# Reshaping a nanobody interface on a Mesorhizobium tautomerase family protein

The starting design was a 121-residue nanobody (VHH) modelled against a tautomerase family protein, or possibly one domain of it, from an unclassified Mesorhizobium. All structures and outcomes here were computed, and none was checked by experiment.

Target sequence: MPLVDIVHPSGSVTEEQQERISERITAAAIAAEGLPDNARSRGIAVIAWHAADRVFVGGKPSDHPRFDVQVRAFAEALTHQRRVELVDQITEAFRAEGSDGRTVWCTFHPLQRGSFGAGGSLVSYDQVQAMTHD

Starting nanobody: EVQLVESGGGLVQAGGSLRLSCAASGRTFSIDLIGWFRQAPGKERTFVARINLDSGSTYYADSVKGRFTISRDNAKNTVYLQMNSLKPEDTAIYYCAAFGLSSDGELEIYWGQGTQVTVSS

This is the structural model for those sequences.
Amino acid sequence: MPLVDIVHPSGSVTEEQQERISERITAAAIAAEGLPDNARSRGIAVIAWHAADRVFVGGKPSDHPRFDVQVRAFAEALTHQRRVELVDQITEAFRAEGSDGRTVWCTFHPLQRGSFGAGGSLVSYDQVQAMTHD
Amino acid sequence: EVQLVESGGGLVQAGGSLRLSCAASGRTFSIDLIGWFRQAPGKERTFVARINLDSGSTYYADSVKGRFTISRDNAKNTVYLQMNSLKPEDTAIYYCAAFGLSSDGELEIYWGQGTQVTVSS
């Protein structure tokens, strides 16, 4: 289960760019969590785009797009190596759409056990692994 | 609604074998995965094994690979866990679980009442 929230300046990406970036981030997040690339894994990889009316850097309006990519995933999945790979793959997804890459910031928010609920129940990392593997 | 009833638990000596059964009843058509979790005293419930009812595909926790085998009898709506080479560390309450996850993120989990397995040295 990766939940990805992307804060972007209003108008900084087209719908088609969002679709391409979202596909690449979905594939990368699934791989980073050690999930197979299948319909079940993709069904729990959720990406939401949030337009910001104004973005400030150093207390001033930004003069170019900046992206804040917030990743929530199980702590068990977010090992150091998986975070390194995911930062690279997220950044490259934006570079492929013309971003500088240096303006793509990623934060990782590991979920401790008991911090994820779905379908009216708490769901663990072990349960997600059992549900997604072929 | 799906109901799950475990059976086959008991006391066994280390190195022995047991077979657990999980009988599913009610509406099982929306659920494609049935498996087992276990909870040792003072520990959290952890995954053991599960089987896909449609494909027969299996998935095991590393701690039980090669010792446990999960199987199905779709005619009886029953899933079995054959536990061989049992160790004292396998002592736990074993819970049958039925779960499904759609491509749209719809998630369902149903639990049985649990059956005790005790492995003595």
């Amino acid at each position: 289960m990766p939940l990805v929230d992307i804060v972007h300046p209003s108008g900084s990406v087209t719908e088609e760019q969002q679709e391409r970036i979202s596909e690449r981030i979905t594939a990368a997040a699934i791989a980073a969590e050690g999930l197979p690339d299948n319909a079940r894994s993709r069904g729990i990889a959720v990406i939401a785009w949030h337009a910001a009316d104004r973005v400030f850097v150093g207390g001033k309006p930004s003069d170019h797009p900046r992206f804040d990519v917030q990743v929530r995933a199980f702590a068990e999945a977010l090992t150091h190596q998986r975070r390194v790979e995911l930062v690279d793959q997220i950044t490259e997804a934006f570079r492929a759409e013309g971003s500088d890459g240096r303006t793509v910031w990623c934060t990782f928010h590991p979920l401790q056990r008991g911090s994820f609920g779905a379908g009216g129940s708490l769901v663990s990392y072990d349960q997600v692994q059992a549900m997604t593997h072929d | 609604e799906v109901q799950l009833v475990e059976s086959g638990g008991g006391l066994v000596q280390a190195g022995g074998s047991l077979r657990l059964s999980c009988a599913a009843s009610g509406r099982t058509f929306s659920i494609d995965l049935i498996g087992w979790f276990r909870q040792a005293p003072g520990k959290e419930r952890t995954f053991v094994a599960r089987i896909n009812l449609d494909s027969g595909s299996t998935y095991y926790a590393d701690s039980v690979k090669g010792r446990f085998t999960i199987s199905r009898d779709n005619a009886k709506n029953t899933v079995y866990l054959q536990m061989n080479s049992l160790k004292p560390e396998d002592t736990a309450i074993y819970y049958c679980a039925a779960f499904g996850l759609s491509s749209d993120g719809e998630l369902e989990i149903y639990w049985g009442q649990g059956t005790q397995v005790t492995v003595s040295s």

Numbering runs sequentially along each chain. Residues belong to the nanobody unless marked as the target's.

Leu33 in CDR1 and Phe99, Leu101, Leu107 and Ile109 in CDR3 gathered around the target's Met131, which lay in a helix. Asp32 formed a salt bridge with target Arg40, as did framework Glu44 with target Arg113. From CDR2, Arg50 hydrogen-bonded to the backbone of target Ala130, His133 and Asp134.

Each mutant was made from the working design, the best so far, and compared with it.

## CDR2 and the CDR3 loop

The first mutant, p.Tyr59Ser, replaced a ring that rested on target Ala130 and His133. It underperformed in silico. Serine held no steady target contact and the pose shifted, probably because the side chain was too short to reach that surface.

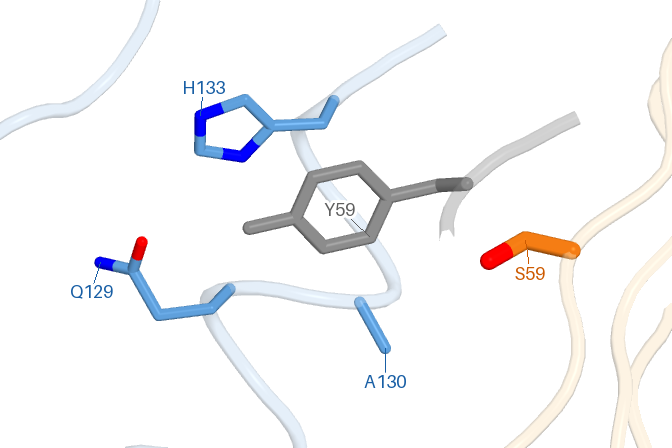
The p.Tyr59Ser site with target Gln129, Ala130 and His133; close-ups show old side chains in gray, new ones in orange and target residues in blue. The close-ups each come from a single predicted structure, whose polar contacts are dashed; a bond that most other predictions lack is treated as absent in the text.

The substitution p.Ser102Phe enlarged a residue that only grazed target Gly43. The calculation rated it about level, and it was not kept. The ring found no lasting partner, so its bulk apparently added little.

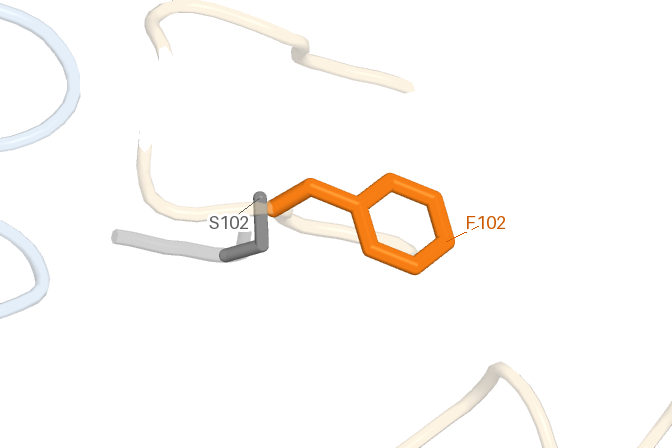
The p.Ser102Phe site, with no target residue near enough to draw.

Phe99 lay against target Ala130 and Met131 before p.Phe99Ile, which was computed to be unfavorable. Isoleucine touched target Arg40 and Met131, but the pose moved, Arg50 lost its bond to target Ala130, and Tyr59 lost its packing. A side chain branched close to the backbone may fit poorly here.

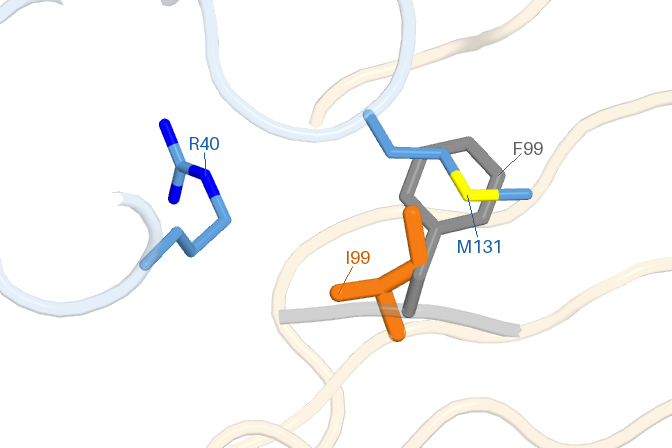
The p.Phe99Ile site with target Arg40 and Met131, the old binder overlaid on the new pose.

The next mutant combined p.Tyr59Val, p.Leu101Phe and p.Gly105Asn. Tyr59 had covered target Ala130 and His133, Leu101 had nestled against target Arg40, Ile44 and Met131, and Gly105 had skimmed target Gly43. The calculation strongly disfavored it. No reliable binding arrangement emerged, and no single substitution could be blamed.

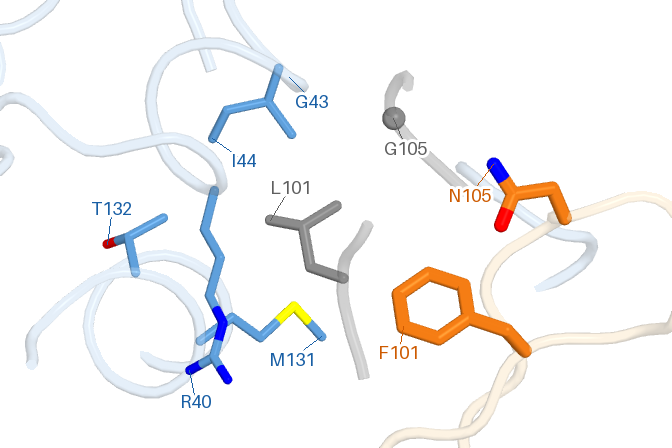
The p.Leu101Phe and p.Gly105Asn sites with target Arg40, Gly43, Ile44, Met131 and Thr132, the mutant overlaid on the earlier pose.

With p.Leu107Arg, a charge replaced a leucine lying on target Val123 and Met131. This mutant underperformed badly in silico. Its placement could not be predicted with confidence, plausibly because burying a charge against nonpolar side chains is costly.

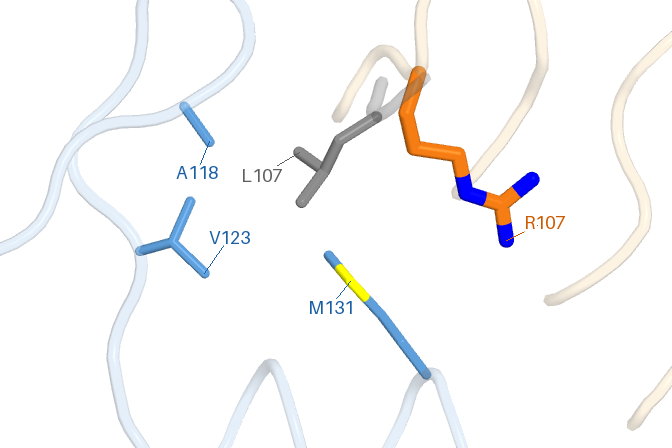
The p.Leu107Arg site with target Ala118, Val123 and Met131, the mutant overlaid on the earlier pose.

Another mutant joined p.Phe99Leu, p.Asp104Glu and p.Leu107Met. Phe99 had contacted target Ala130 and Met131, Asp104 had brushed target Gly43, and Leu107 had met target Val123 and Met131. The combination outperformed the starting nanobody in silico and became the working design. Leu99 stayed on target Met131, Glu104 remained peripheral, and Met107 kept leucine's partners while reaching target Ala118. Ile109 also gained target Gln127. Flexible, nonpolar methionine may suit this patch, though the credit belonged to the set as a whole.

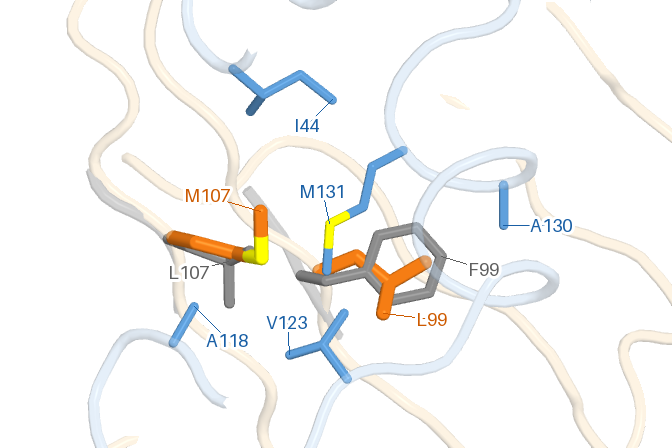
The p.Leu107Met and p.Phe99Leu sites with target Ile44, Ala118, Val123, Ala130 and Met131.

In this design, Gly105 shared a backbone-to-backbone hydrogen bond with target Gly43. Alone, p.Gly105Asn was disfavored by the calculation. Asparagine leaned on target Gly43 in place of that bond, and Ser103 left target Ala39. Glycine probably allowed a closer approach.

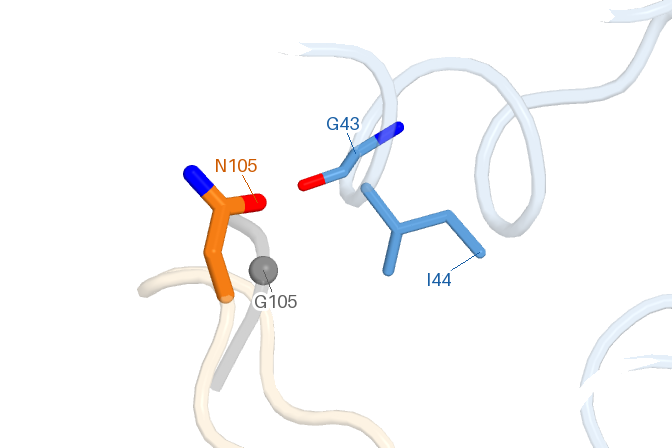
The p.Gly105Asn site with target Gly43 and Ile44.

The substitutions p.Arg50Glu, p.Leu101Asn and p.Ser103Gly came together. Arg50 had bonded to the backbone of target Ala130 and His133, Leu101 had sat on target Arg40, Ile44 and Met131, and Ser103 had touched target Ala39. The result was computed to be highly unfavorable, with no dependable pose. Glutamate cannot donate arginine's hydrogen bonds and asparagine offers little nonpolar surface, so either could have contributed.

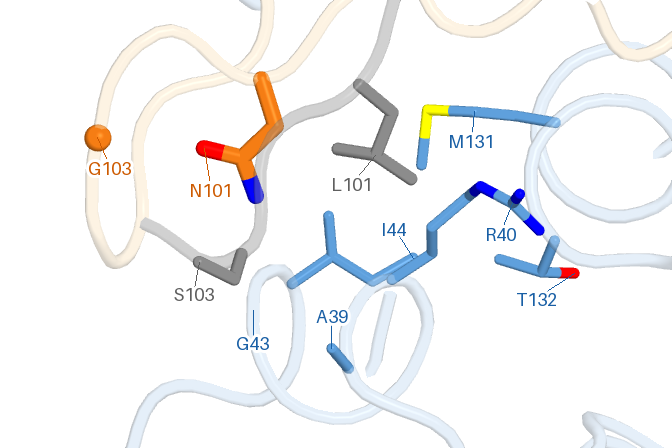
The p.Leu101Asn and p.Ser103Gly sites with target Ala39, Arg40, Gly43, Ile44, Met131 and Thr132.

## The contacts along the target's helices

Ile109 was packed against target Val123, Gln127 and Met131 when p.Ile109Thr was introduced. The calculation favored this mutant, and it was carried forward. Thr109 hydrogen-bonded to target Gln127 and Phe37 gained target Asp126, although Met107 slipped off target Met131. Threonine keeps isoleucine's branching but carries a hydroxyl, likely a better match for the glutamine amide.

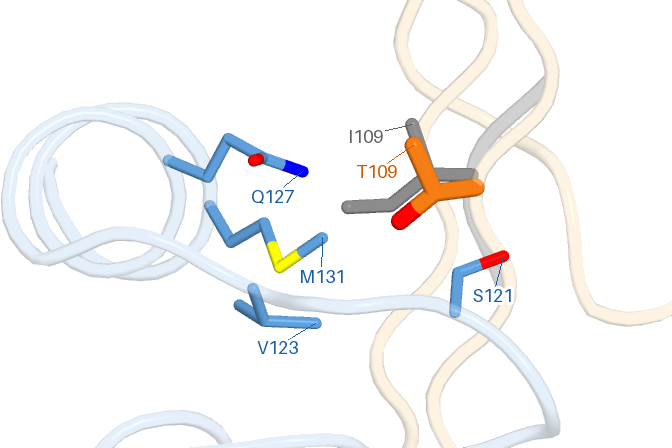
The p.Ile109Thr site with target Ser121, Val123, Gln127 and Met131.

The mutant carrying p.Ser57Phe, p.Leu101Phe and p.Ser103Asn altered a glancing contact with target Asp134, the packing on target Arg40, Ile44 and Met131, and the contact with target Ala39, respectively. It underperformed in silico. Phe57 settled on target Asp134, Phe101 added target Thr132, and Asn103 retained target Ala39. These contacts did not explain the decline.

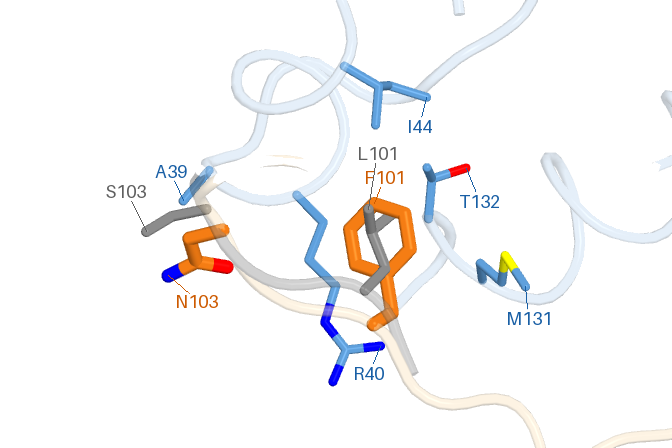
The p.Leu101Phe and p.Ser103Asn sites with target Ala39, Arg40, Ile44, Met131 and Thr132.

By itself, p.Leu101Glu put an acid where leucine met target Arg40, Ile44 and Met131. It was strongly disfavored by the calculation. Glutamate scarcely reached the arginine and lost the other partners. Despite the nearby positive charge, this site seemed to require nonpolar packing.

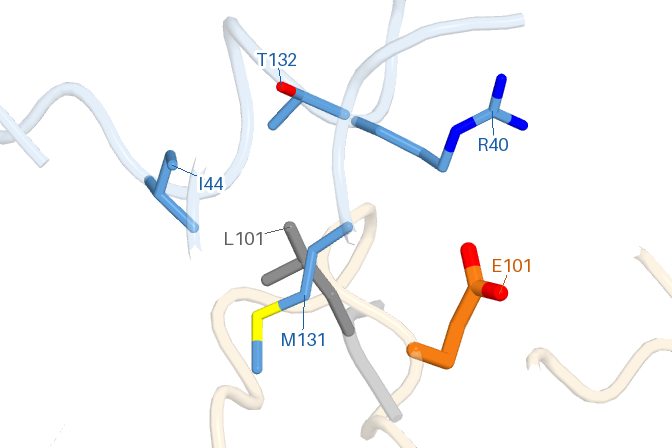
The p.Leu101Glu site with target Arg40, Ile44, Met131 and Thr132.

In CDR1, p.Leu33Phe changed a side chain resting on target Arg40 and Met131. It was computed to be favorable and entered the working design. Phe33 kept both partners, while target Arg40 gained packing from Asp32 and a backbone hydrogen bond with Leu101. Phe37 lost target Asp126. A flat ring can lie well against arginine and methionine, and may have steadied the neighboring contacts.

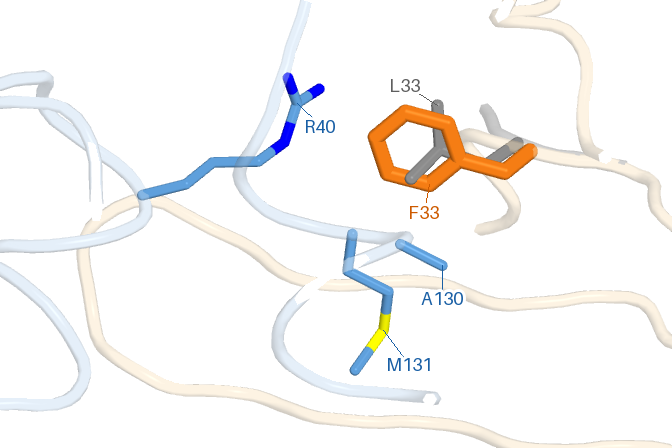
The p.Leu33Phe site with target Arg40, Ala130 and Met131.

## Around the CDR loops

The substitution p.Tyr59Lys again removed the ring over target Ala130 and His133. The calculation found little difference, and tyrosine stayed. Lysine preserved both contacts. Set beside the serine result, this suggested that reach mattered more than aromaticity.

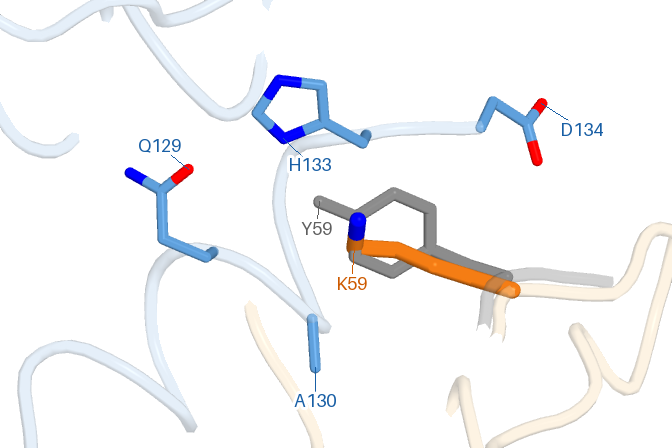
The p.Tyr59Lys site with target Gln129, Ala130, His133 and Asp134.

Ser103, which touched target Ala39, was lengthened by p.Ser103Arg. The effect was essentially neutral in silico, so serine was retained. Arginine kept the same partner, consistent with an edge position that had room to spare.

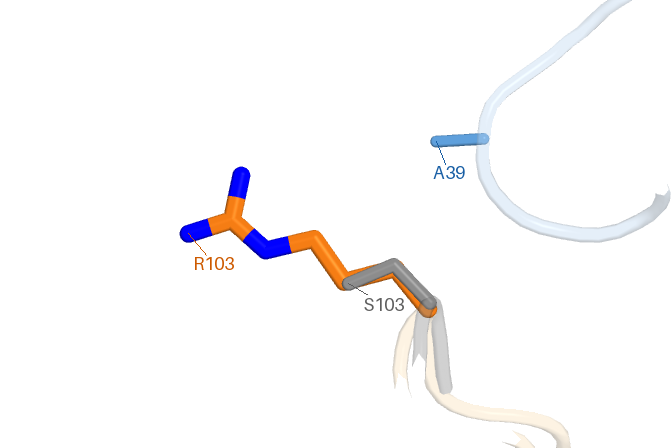
The p.Ser103Arg site with target Ala39.

One mutant grouped p.Leu101Phe, p.Ser102Asn and p.Gly105Arg. Leu101 had supplied its backbone bond to target Arg40 and its usual packing, while Ser102 had grazed target Arg40 and Gly105 had grazed target Gly43 and Ile44. It underperformed by a wide margin in silico. Phe101 kept the packing but not the bond, Asn102 and Arg105 had no steady partners, and packing by Asp32 and Ser103 was lost. The added bulk may collectively have unsettled the loop.

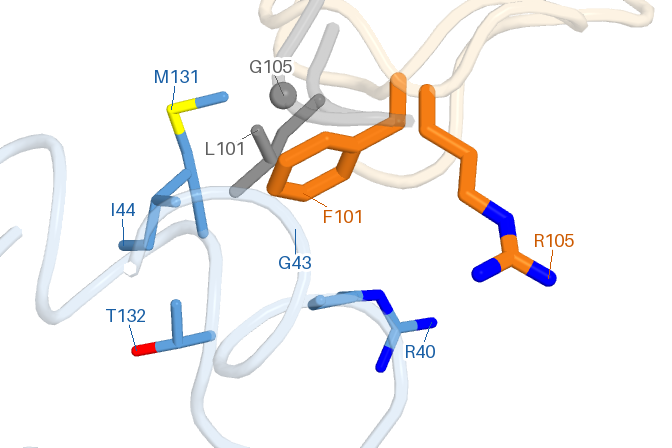
The p.Leu101Phe and p.Gly105Arg sites with target Arg40, Gly43, Ile44, Met131 and Thr132.

Next came p.Phe33Tyr, p.Thr58Tyr and p.Leu101Val. Phe33 and Leu101 had shared target Arg40 and Met131, with Leu101 also reaching target Ile44, while Thr58 had brushed target Asp134. The calculation heavily disfavored the combination. Tyr33 added hydrogen bonds to target Arg40 and the target Met131 backbone, and Tyr58 stayed marginal. Val101 lost target Ile44 and the backbone bond to target Arg40, and Phe47 lost a backbone bond to target Asp126. Those losses may have outweighed the gains, but no substitution was isolated.

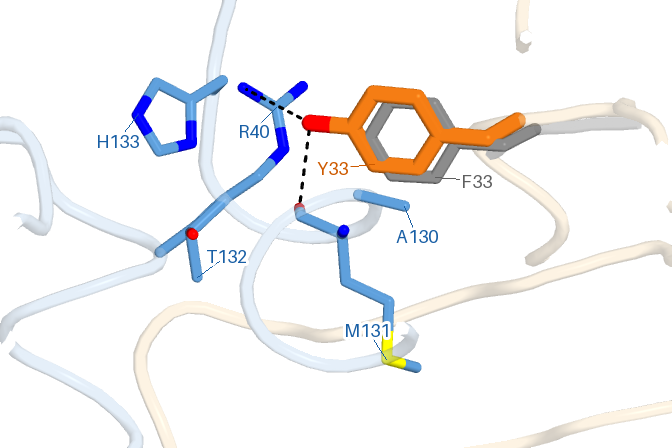
The p.Phe33Tyr site with target Arg40, Ala130, Met131, Thr132 and His133.

The substitution p.Phe33Ile took away the ring lying on target Arg40 and Met131. It was computed to be unfavorable. Isoleucine only skimmed target Arg40 and Ala130, the Asp32 packing and Leu101 backbone bond gained with phenylalanine disappeared, and Tyr59 left target Ala130. Its shorter, branched shape probably filled the space less well than either leucine or phenylalanine.

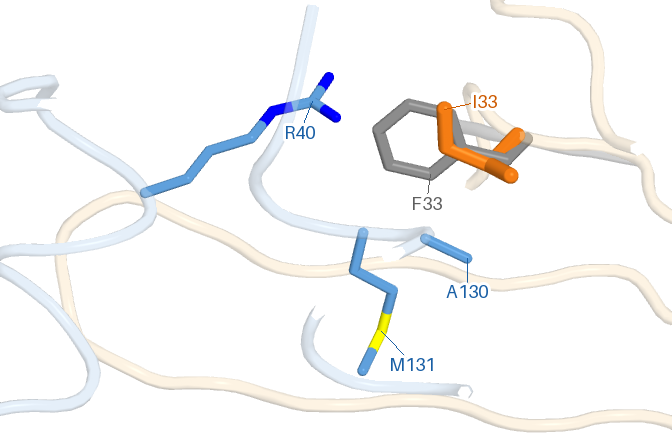
The p.Phe33Ile site with target Arg40, Ala130 and Met131.

## The interface as a whole

The best design carried p.Leu33Phe, p.Phe99Leu, p.Asp104Glu, p.Leu107Met and p.Ile109Thr. It far outperformed the starting nanobody in silico, with a confidently predicted interface.

Final nanobody: EVQLVESGGGLVQAGGSLRLSCAASGRTFSIDFIGWFRQAPGKERTFVARINLDSGSTYYADSVKGRFTISRDNAKNTVYLQMNSLKPEDTAIYYCAALGLSSEGEMETYWGQGTQVTVSS

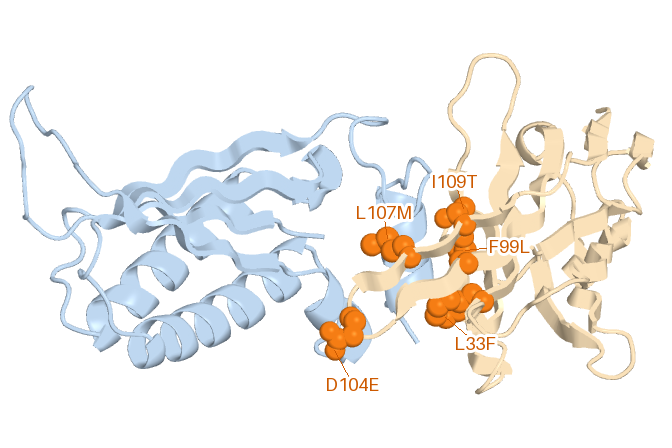
The final complex, with the target in pale blue, the nanobody in pale orange and side chains differing from the start as orange spheres.

For this target, the predictions favor nonpolar cover over its Met131, Ile44 and the stalk of its Arg40, supplied by Phe33, Leu101 and, on the methionine, Leu99. Met107, adopted together with Leu99 and Glu104, ended up on target Ile44, Phe116, Ala118 and Val123. Around this core, the favored design places Thr109's hydroxyl at target Gln127 and a long side chain at 59. It retains Arg50's bonds to the target backbone and the salt bridges from Asp32 and Glu44, although these were never tested individually.

The predictions argue against glutamate at 101, arginine at 107, isoleucine at 33 or 99, a short side chain at 59, and replacing Gly105. Every mutant that changed Leu101 fared worse, though most carried other substitutions too. Positions 102 and 103 each accepted a large side chain without computed benefit.